# Mutating a minibinder against an integrative and conjugative element protein

The target is an integrative and conjugative element protein (TIGR02256 family) from Rhizobiaceae.

Target sequence: MQPDMIYAMGPKAYVLLPARVLAIMQSFVVGDEGQREAGGILIGSHRGDHIEIKDCTVPLRSDVRKRFLFDRKDRGHQKAAMTAWNSSGGTETFVGEWHSHPEDYPRPSSLDRSTWRDITMRENRKVIFMIVGRKELWAGWGKTGVIEPIYPVI

Starting binder: MSDEDLTPEEYVEKQMEEFAEVLQEMMRELKASGSMSAKELFYLAPKLLKKVYQYLMFIFGLN

This is the structural model for those sequences.
């Protein structure tokens, strides 16, 4: 049984990743699903500098999925974030994005970094980035064009 | 680095980093023993960080 994870985001901040969300992301790197990149957004709460991930979206009909590209085009991702905001009374929202690499030990590509930089320039808060691979999850955070990796506490 | 070369603000930051390391080890121990879940630790740890920071700032007269 896979536990919930806590990542350290510098010495003074933490990110919670529920096991349920990790399992959803992992389901996209096995079998036939693992032939093309998958992805979505991460939904959760900001608690000061800390981030509690609570849910994620998954590939939707209008998204672009290729062997080395996931492009989040479907409006359903933004709709899911808006639904979370309304349902939570204004506490749950977009906190990041994830995608898969069909490989064991993923690392961000230059395209990933360029895309993420643009996201951090649009967002006013820290953004979590995750790449799920067959054996490892790579994680990072970003703000104002700067992306840094994060690592599990445990 | 020698403590006499630090500003009060830098010293507080150093103490917070040292406290954070102890806190993370405590979190690992409490989780491993089954005493606390990761979610419980995620809610507790930020409160402890905030309290320790506030106390250090008070001790050093920084607010």
């Amino acid at each position: 049984m896979q536990p919930d994870m806590i990542y350290a985001m510098g010495p003074k901040a933490y990110v919670l990743l529920p096991a349920r969300v990790l399992a959803i992301m992992q389901s996209f790197v096995v079998g036939d699903e693992g032939q093309r990149e998958a992805g979505g957004i991460l939904i959760g709460s900001h608690r000061g500098d800390h981030i509690e991930i609570k849910d994620c979206t998954v590939p939707l009909r209008s998204d672009v999925r290729k062997r080395f590209l996931f492009d989040r085009k479907d409006r359903g991702h933004q709709k899911a974030a808006m639904t979370a905001w309304n349902s939570s009374g204004g506490t749950e929202t977009f906190v990041g994005e994830w995608h898969s690499h069909p490989e064991d030990y993923p690392r961000p590509s230059s395209l990933d970094r360029s895309t993420w930089r643009d996201i951090t320039m649009r967002e006013n808060r820290k953004v979590i980035f995750m790449i799920v691979g067959r054996k490892e999850l790579w994680a990072g955070w970003g703000k104002t064009g700067v992306i840094e990796p994060i690592y599990p506490v445990i | 680095m020698s403590d006499e070369d630090l500003t009060p603000e830098e010293y507080v930051e150093k103490q917070m980093e040292e406290f954070a390391e102890v806190l993370q080890e405590m979190m690992r121990e409490l989780k491993a023993s089954g005493s606390m879940s990761a979610k419980e630790l995620f809610y507790l740890a930020p409160k402890l960080l905030k309290k320790v920071y506030q106390y250090l700032m008070f001790i050093f007269g920084l607010n």

All structures and binding effects here were predicted by computation rather than measured.

## Round 1: E13Q/E17L/M27K/P46Y

E13Q/E17L/M27K/P46Y ranked far worse than the starting design, which remained the running best. On the binder's first helix, E13 had formed a salt bridge with target K12, while E17 and M27 lay against target P11 and I6. On the second helix, P46 touched target H50. The variant could not be placed reliably. Losing the salt bridge or putting a charge beside I6 could have hurt, but the mutations were not separated.

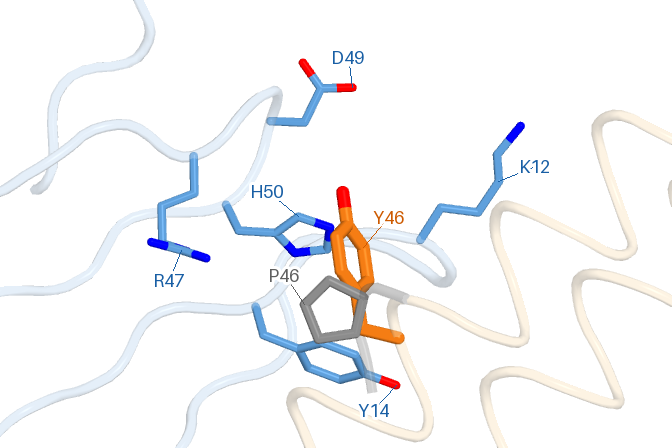
P46Y, overlaid on the earlier pose near target Y14, R47 and H50, with the old side chain gray, the new one orange and target residues blue. Here and below, any dashes link polar atoms that lie close in one sampled model; the text counts only contacts that most of the models share.

## Round 2: A20V/Q24L/K31R/F42P

Predicted affinity was far lower with A20V/Q24L/K31R/F42P, and no dependable pose emerged. Binder A20 had touched target P11, Q24 had lain against target Y14 and V153, and K31 had hydrogen-bonded to the backbone of target D4. Binder F42, on the second helix, had nestled among target I6, Y14, V15, L16, R47, H50, I51 and E52. Proline removes that ring and can distort a helix, making it a plausible but unproven cause.

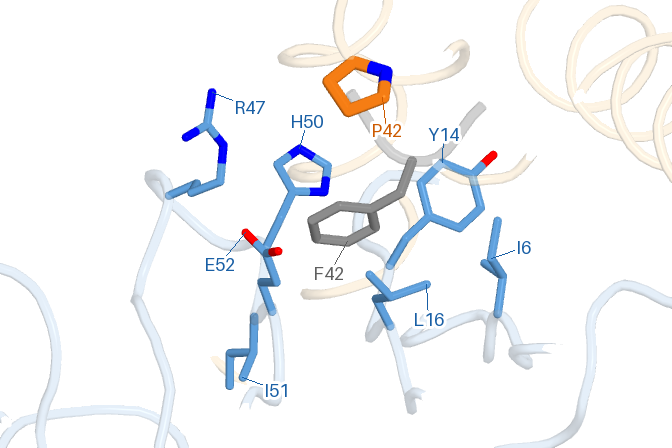
F42P, overlaid on the earlier pose among target I6, Y14, L16 and H50.

## Round 3: E17Q/A20K/M27F/F42I

E17Q/A20K/M27F/F42I also ranked far worse, leaving the binder's position uncertain. Isoleucine kept binder position 42 hydrophobic, but its branched shape may fit the target's strands less well than a flat ring. Larger side chains at binder positions 20 and 27 could also have crowded target P11 and I6.

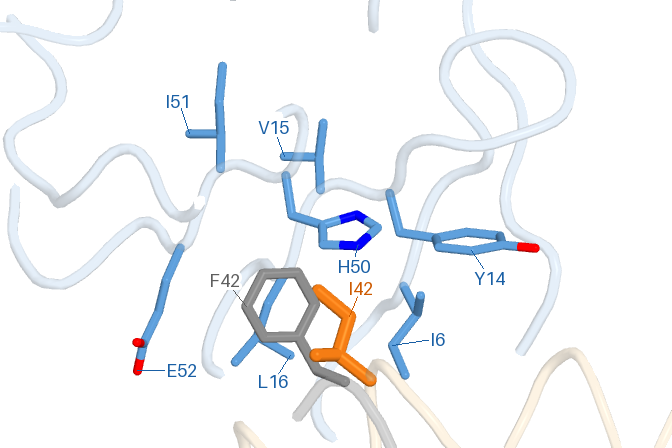
F42I with target I6, Y14, V15, L16 and H50.

## Round 4: F42L

On its own, F42L gave a far lower predicted affinity and no reliable complex. Leucine is hydrophobic and suits a helix, so those properties were evidently not enough. The patch around target I6, Y14 and L16 probably needs the reach and flat face of phenylalanine.

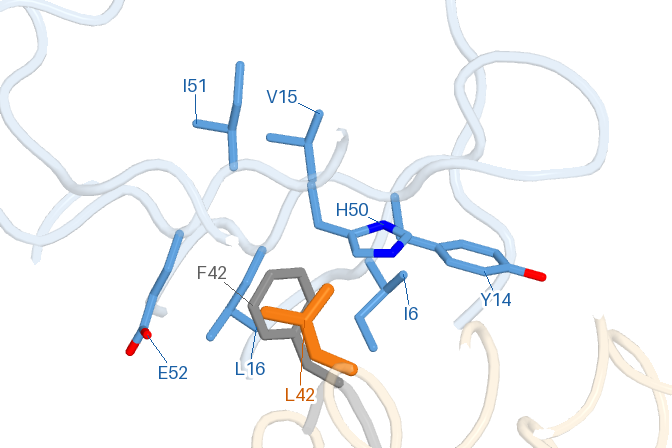
F42L with target I6, Y14, V15, L16 and H50.

## Round 5: K31E/F42W

The K31E/F42W variant ranked far worse and could not be docked with confidence. Tryptophan kept binder position 42 aromatic but may have been too large. However, K31E also replaced the binder's hydrogen-bond donor to the target D4 backbone with a negative charge near that acidic residue, so either mutation could have been responsible.

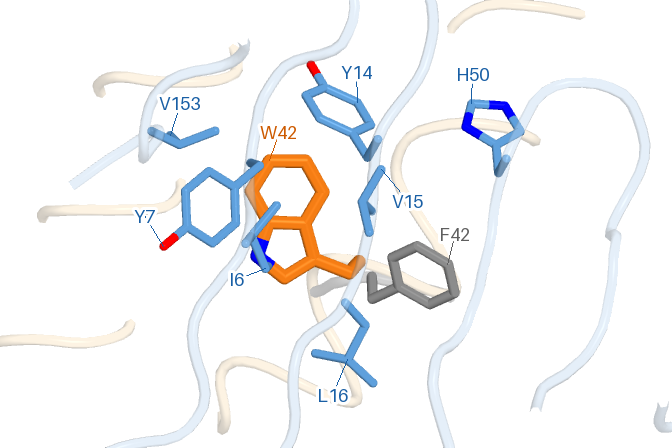
F42W, overlaid on the earlier pose near target I6, Y14, L16 and H50.

## Round 6: Q24D/F42L

With Q24D/F42L, predicted affinity was again far lower and the pose unresolved. Aspartate shortened and charged the binder side chain that had rested on target Y14 and V153. Since F42L alone caused a large loss, this showed only that Q24D did not rescue it.

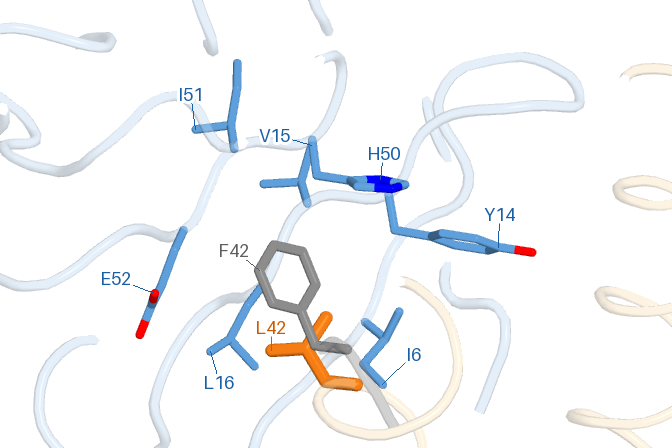
F42L beside target I6, Y14, L16 and E52.

## Round 7: E25K/K39I/P46I/I59K

E25K/K39I/P46I/I59K ranked about level with the running best and was not kept. Binder I39 touched target L16 as the lysine had, and binder I46 reached target R47 as well as H50. Binder positions 25 and 59 had no lasting target contact before or after. Meanwhile, binder A20 lost target P11, and R28 lost its hydrogen bond to the target V153 backbone. Gains and losses may have cancelled.

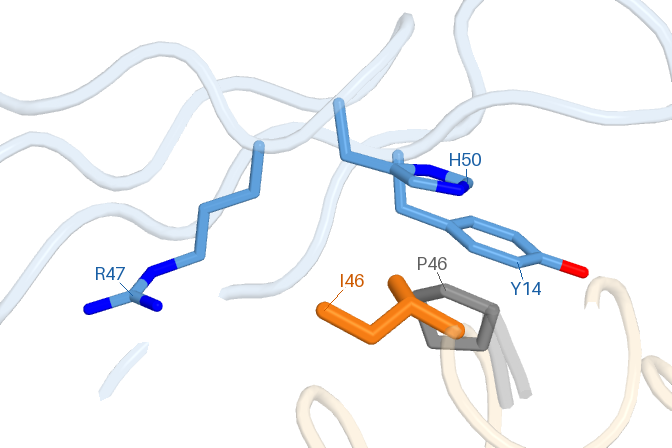
P46I with target Y14, R47 and H50.

## Round 8: R28Q/F42L

R28Q/F42L ranked far worse, with no trustworthy pose. Binder R28 had lain against target V153 and I154 and hydrogen-bonded to the V153 backbone. The shorter glutamine might not reach as far, but F42L masked any effect of its own.

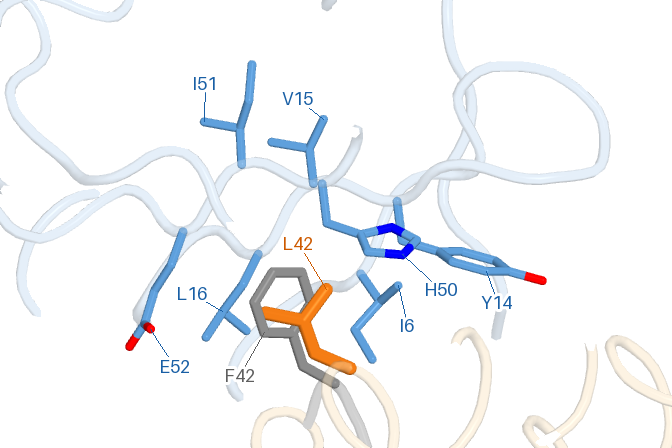
F42L among target I6, V15, L16 and I51.

## Round 9: A38M

Predicted affinity fell steeply with A38M alone. Binder A38, early in the second helix, had sat against target D4 and I6, and the variant had no well-defined pose. Alanine lets a helix approach closely, and there was probably no room for methionine.

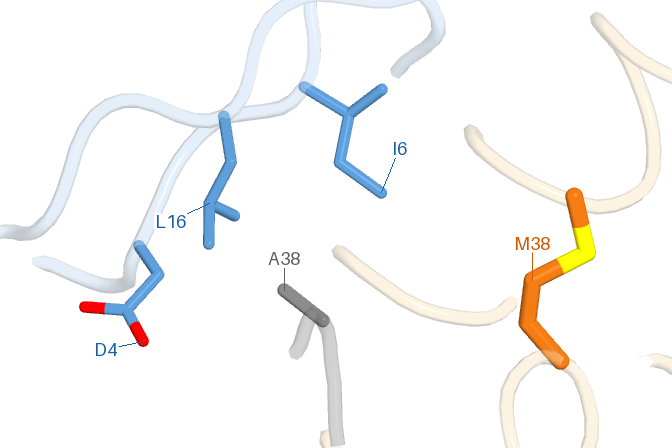
A38M, overlaid on the earlier pose near target D4, I6 and L16.

## Round 10: E13D/Y43K

E13D/Y43K ranked far worse, and its placement was unreliable. Aspartate shortened the binder's reach toward its salt-bridge partner, target K12. Binder Y43 had rested on target R47 and E52 and hydrogen-bonded to E52. Lysine could in principle pair with E52, but it lacks the ring and brings a positive charge near R47. Neither mutation was tested alone.

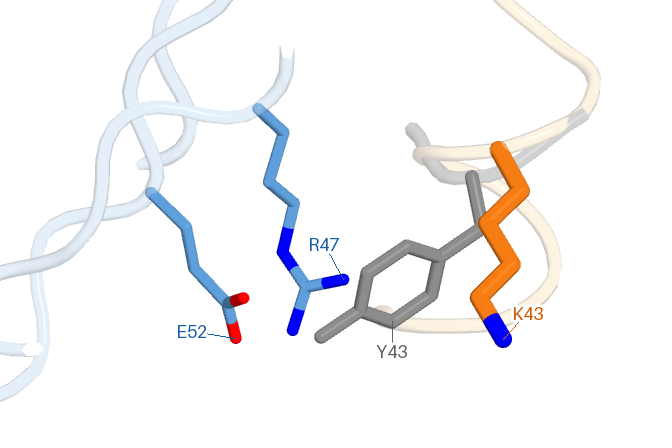
Y43K with target R47 and E52.

## Round 11: M27N/L41I/Y43F/L49F

M27N/L41I/Y43F/L49F had a far lower predicted affinity and gave no convincing complex. In the binder, M27N put a polar group by target I6, which L41 had only grazed. Y43F removed the hydroxyl that bonded to target E52, and L49F enlarged a side chain already against target K12 and Y14. The loss could not be assigned to any one of them.

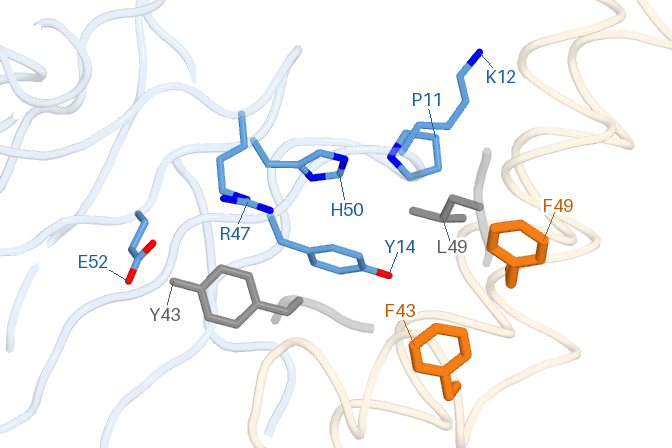
L49F and Y43F, overlaid on the earlier pose near target K12, Y14, R47 and E52.

## Round 12: K31Y/M57K

K31Y/M57K ranked better and replaced the starting design as the running best. Binder Y31 kept the lysine's packing against target P3 and I154, though the hydrogen bond to the target D4 backbone disappeared and binder R28 lost touch with I154. A ring may cover these nonpolar residues better than lysine does. Binder position 57 stayed off the interface, but a contribution from M57K could not be excluded.

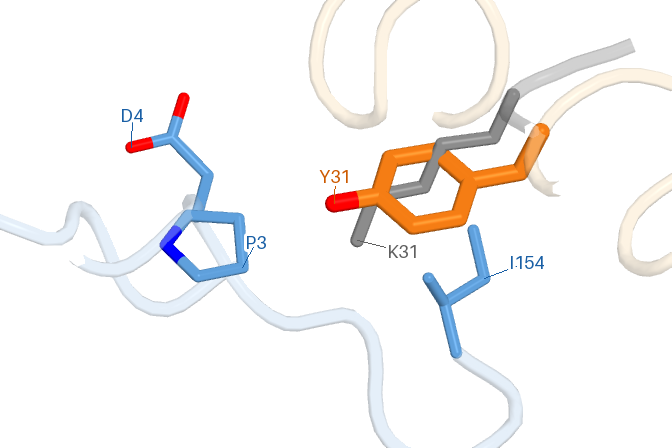
K31Y with target P3, D4 and I154.

## Round 13: P46I

Added to the new running best, P46I raised predicted affinity and was carried forward. Where proline had touched only target H50, isoleucine also reached R47, and binder Q24 gained a hydrogen bond to target Y14. Binder F42, Y43 and L49 lost contact with target I51, R47 and K12, respectively.

The extra nonpolar surface probably helped, and removing a proline may have steadied the helix. The same mutation had brought no net gain in round 7, where its companions or the different background may have hidden the benefit.

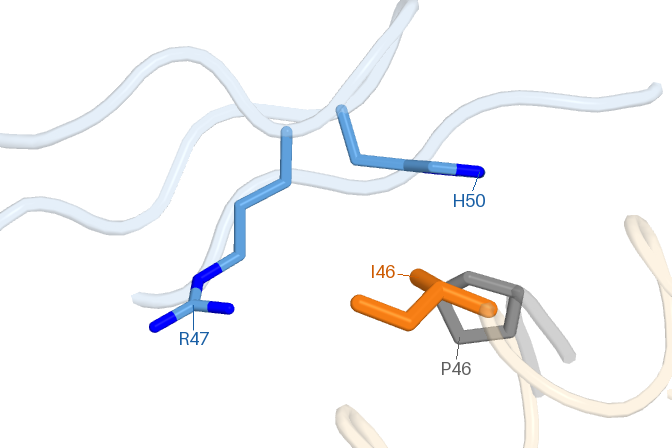
P46I with target R47 and H50.

## Round 14: Y11K/E17D/A20G/Y53R

Y11K/E17D/A20G/Y53R ranked better still and became the running best. Binder E17 had by now only brushed target P11 and K12, whereas D17 packed against P11 and formed a salt bridge with K12. Binder G20, like the alanine, made only glancing contact, and position 11 stayed clear of the target. Elsewhere, binder E21 met target P11, Q24 hydrogen-bonded to the target G10 backbone, and L49 regained target K12.

The shorter side chains may have let the first helix settle closer to this target loop. Binder R53 placed a like charge near target K12, so not every mutation in the set necessarily helped.

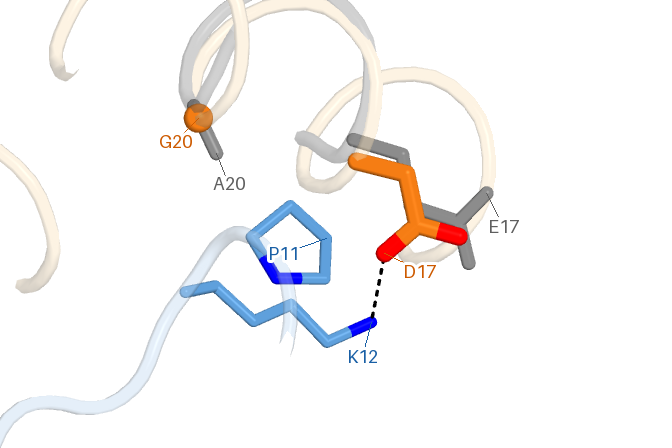
E17D and A20G with target P11 and K12.

## Round 15: E21P

E21P ranked far worse than the running best. Binder E21 had packed against target P11, but the proline touched target P152 instead. Binder Q24 lost its bond to the target G10 backbone, and Y43 no longer packed against target E52. Proline lacks the backbone NH that a helix uses, so it probably disturbed the first helix and shifted the binder.

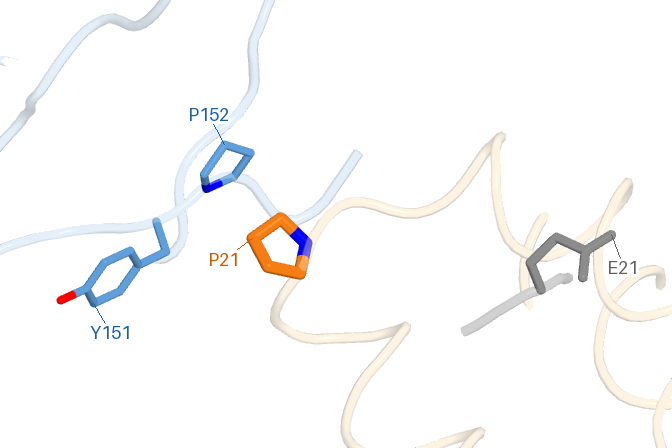
E21P near target Y151 and P152, with the old binder overlaid on the new pose.

## Round 16: Y43F

Predicted affinity was essentially unchanged by Y43F, and the tyrosine was retained. Binder Y43 had packed against and hydrogen-bonded to target E52, while F43 rested on target R47 instead. The hydroxyl thus seemed dispensable in this background, perhaps because the ring found another partner. This suggests that Y43F was not the main problem in round 11.

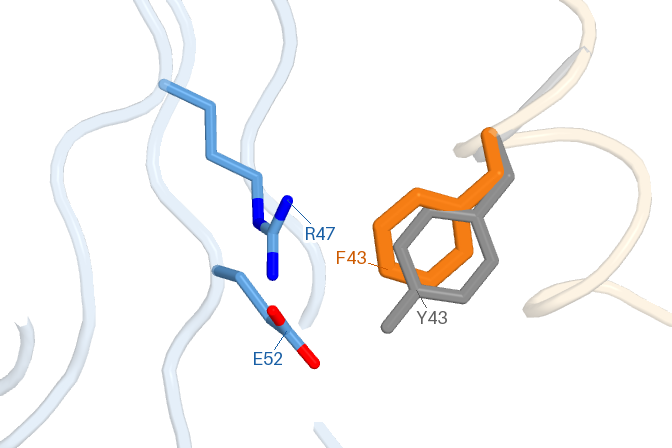
Y43F with target R47 and E52.

## Round 17: M16R/R28H

M16R/R28H ranked worse and was dropped. Binder M16 had only skimmed target K12, whereas R16 pressed against it, bringing positive charges together. Binder H28 kept the packing on target V153 and added a hydrogen bond to its backbone. Binder E21 lost target P11, and R53 was no longer close to target K12. Repulsion from R16 may have outweighed the new bond, but the mutations were not separated.

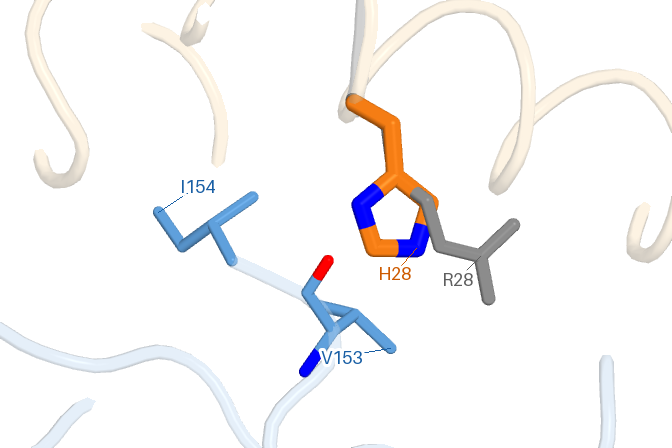
R28H with target V153 and I154.

## The final design: Y11K/E17D/A20G/K31Y/P46I/Y53R/M57K

The best design overall came from round 14 and included the mutations from rounds 12 and 13. It ranked far better than the start, and its interface was predicted with confidence.

Final binder: MSDEDLTPEEKVEKQMDEFGEVLQEMMRELYASGSMSAKELFYLAIKLLKKVRQYLKFIFGLN

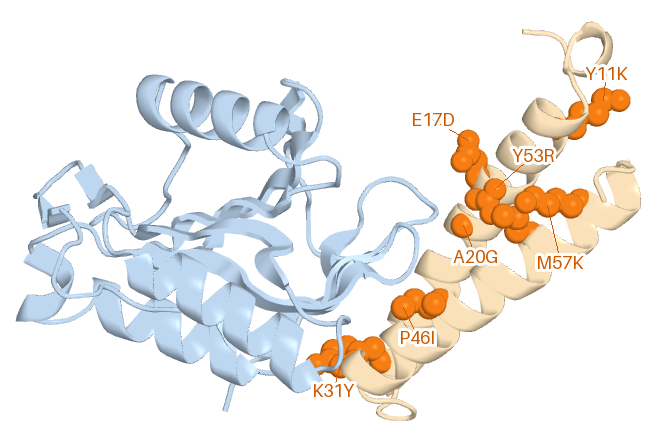
The final complex, with the target pale blue, the binder pale orange and side chains that differ from the start as orange spheres.

## What this target wants from a binder

The predictions favor phenylalanine at binder position 42, set among target I6, Y14, V15, L16, H50 and E52. Every variant replacing it ranked far worse, although only leucine was tested alone. They also favor a small side chain at binder position 38, against target D4 and I6, and isoleucine over proline at 46, against target R47 and H50. Either tyrosine or phenylalanine served at binder position 43.

Other preferences rest on combined mutations and modelled contacts. Acidic binder residues at 13 and 17 paired with target K12, and Q24 hydrogen-bonded to target G10 and Y14. Binder M27, A45 and L49 covered target Y14, while R28 and Y31 lay against target V153 and I154, respectively.

The predictions argue against bulk at binder position 38, leucine at 42 and proline at 21. More tentatively, they disfavor a positive charge pressed against target K12 from binder position 16, although the best design tolerated R53 near that same lysine.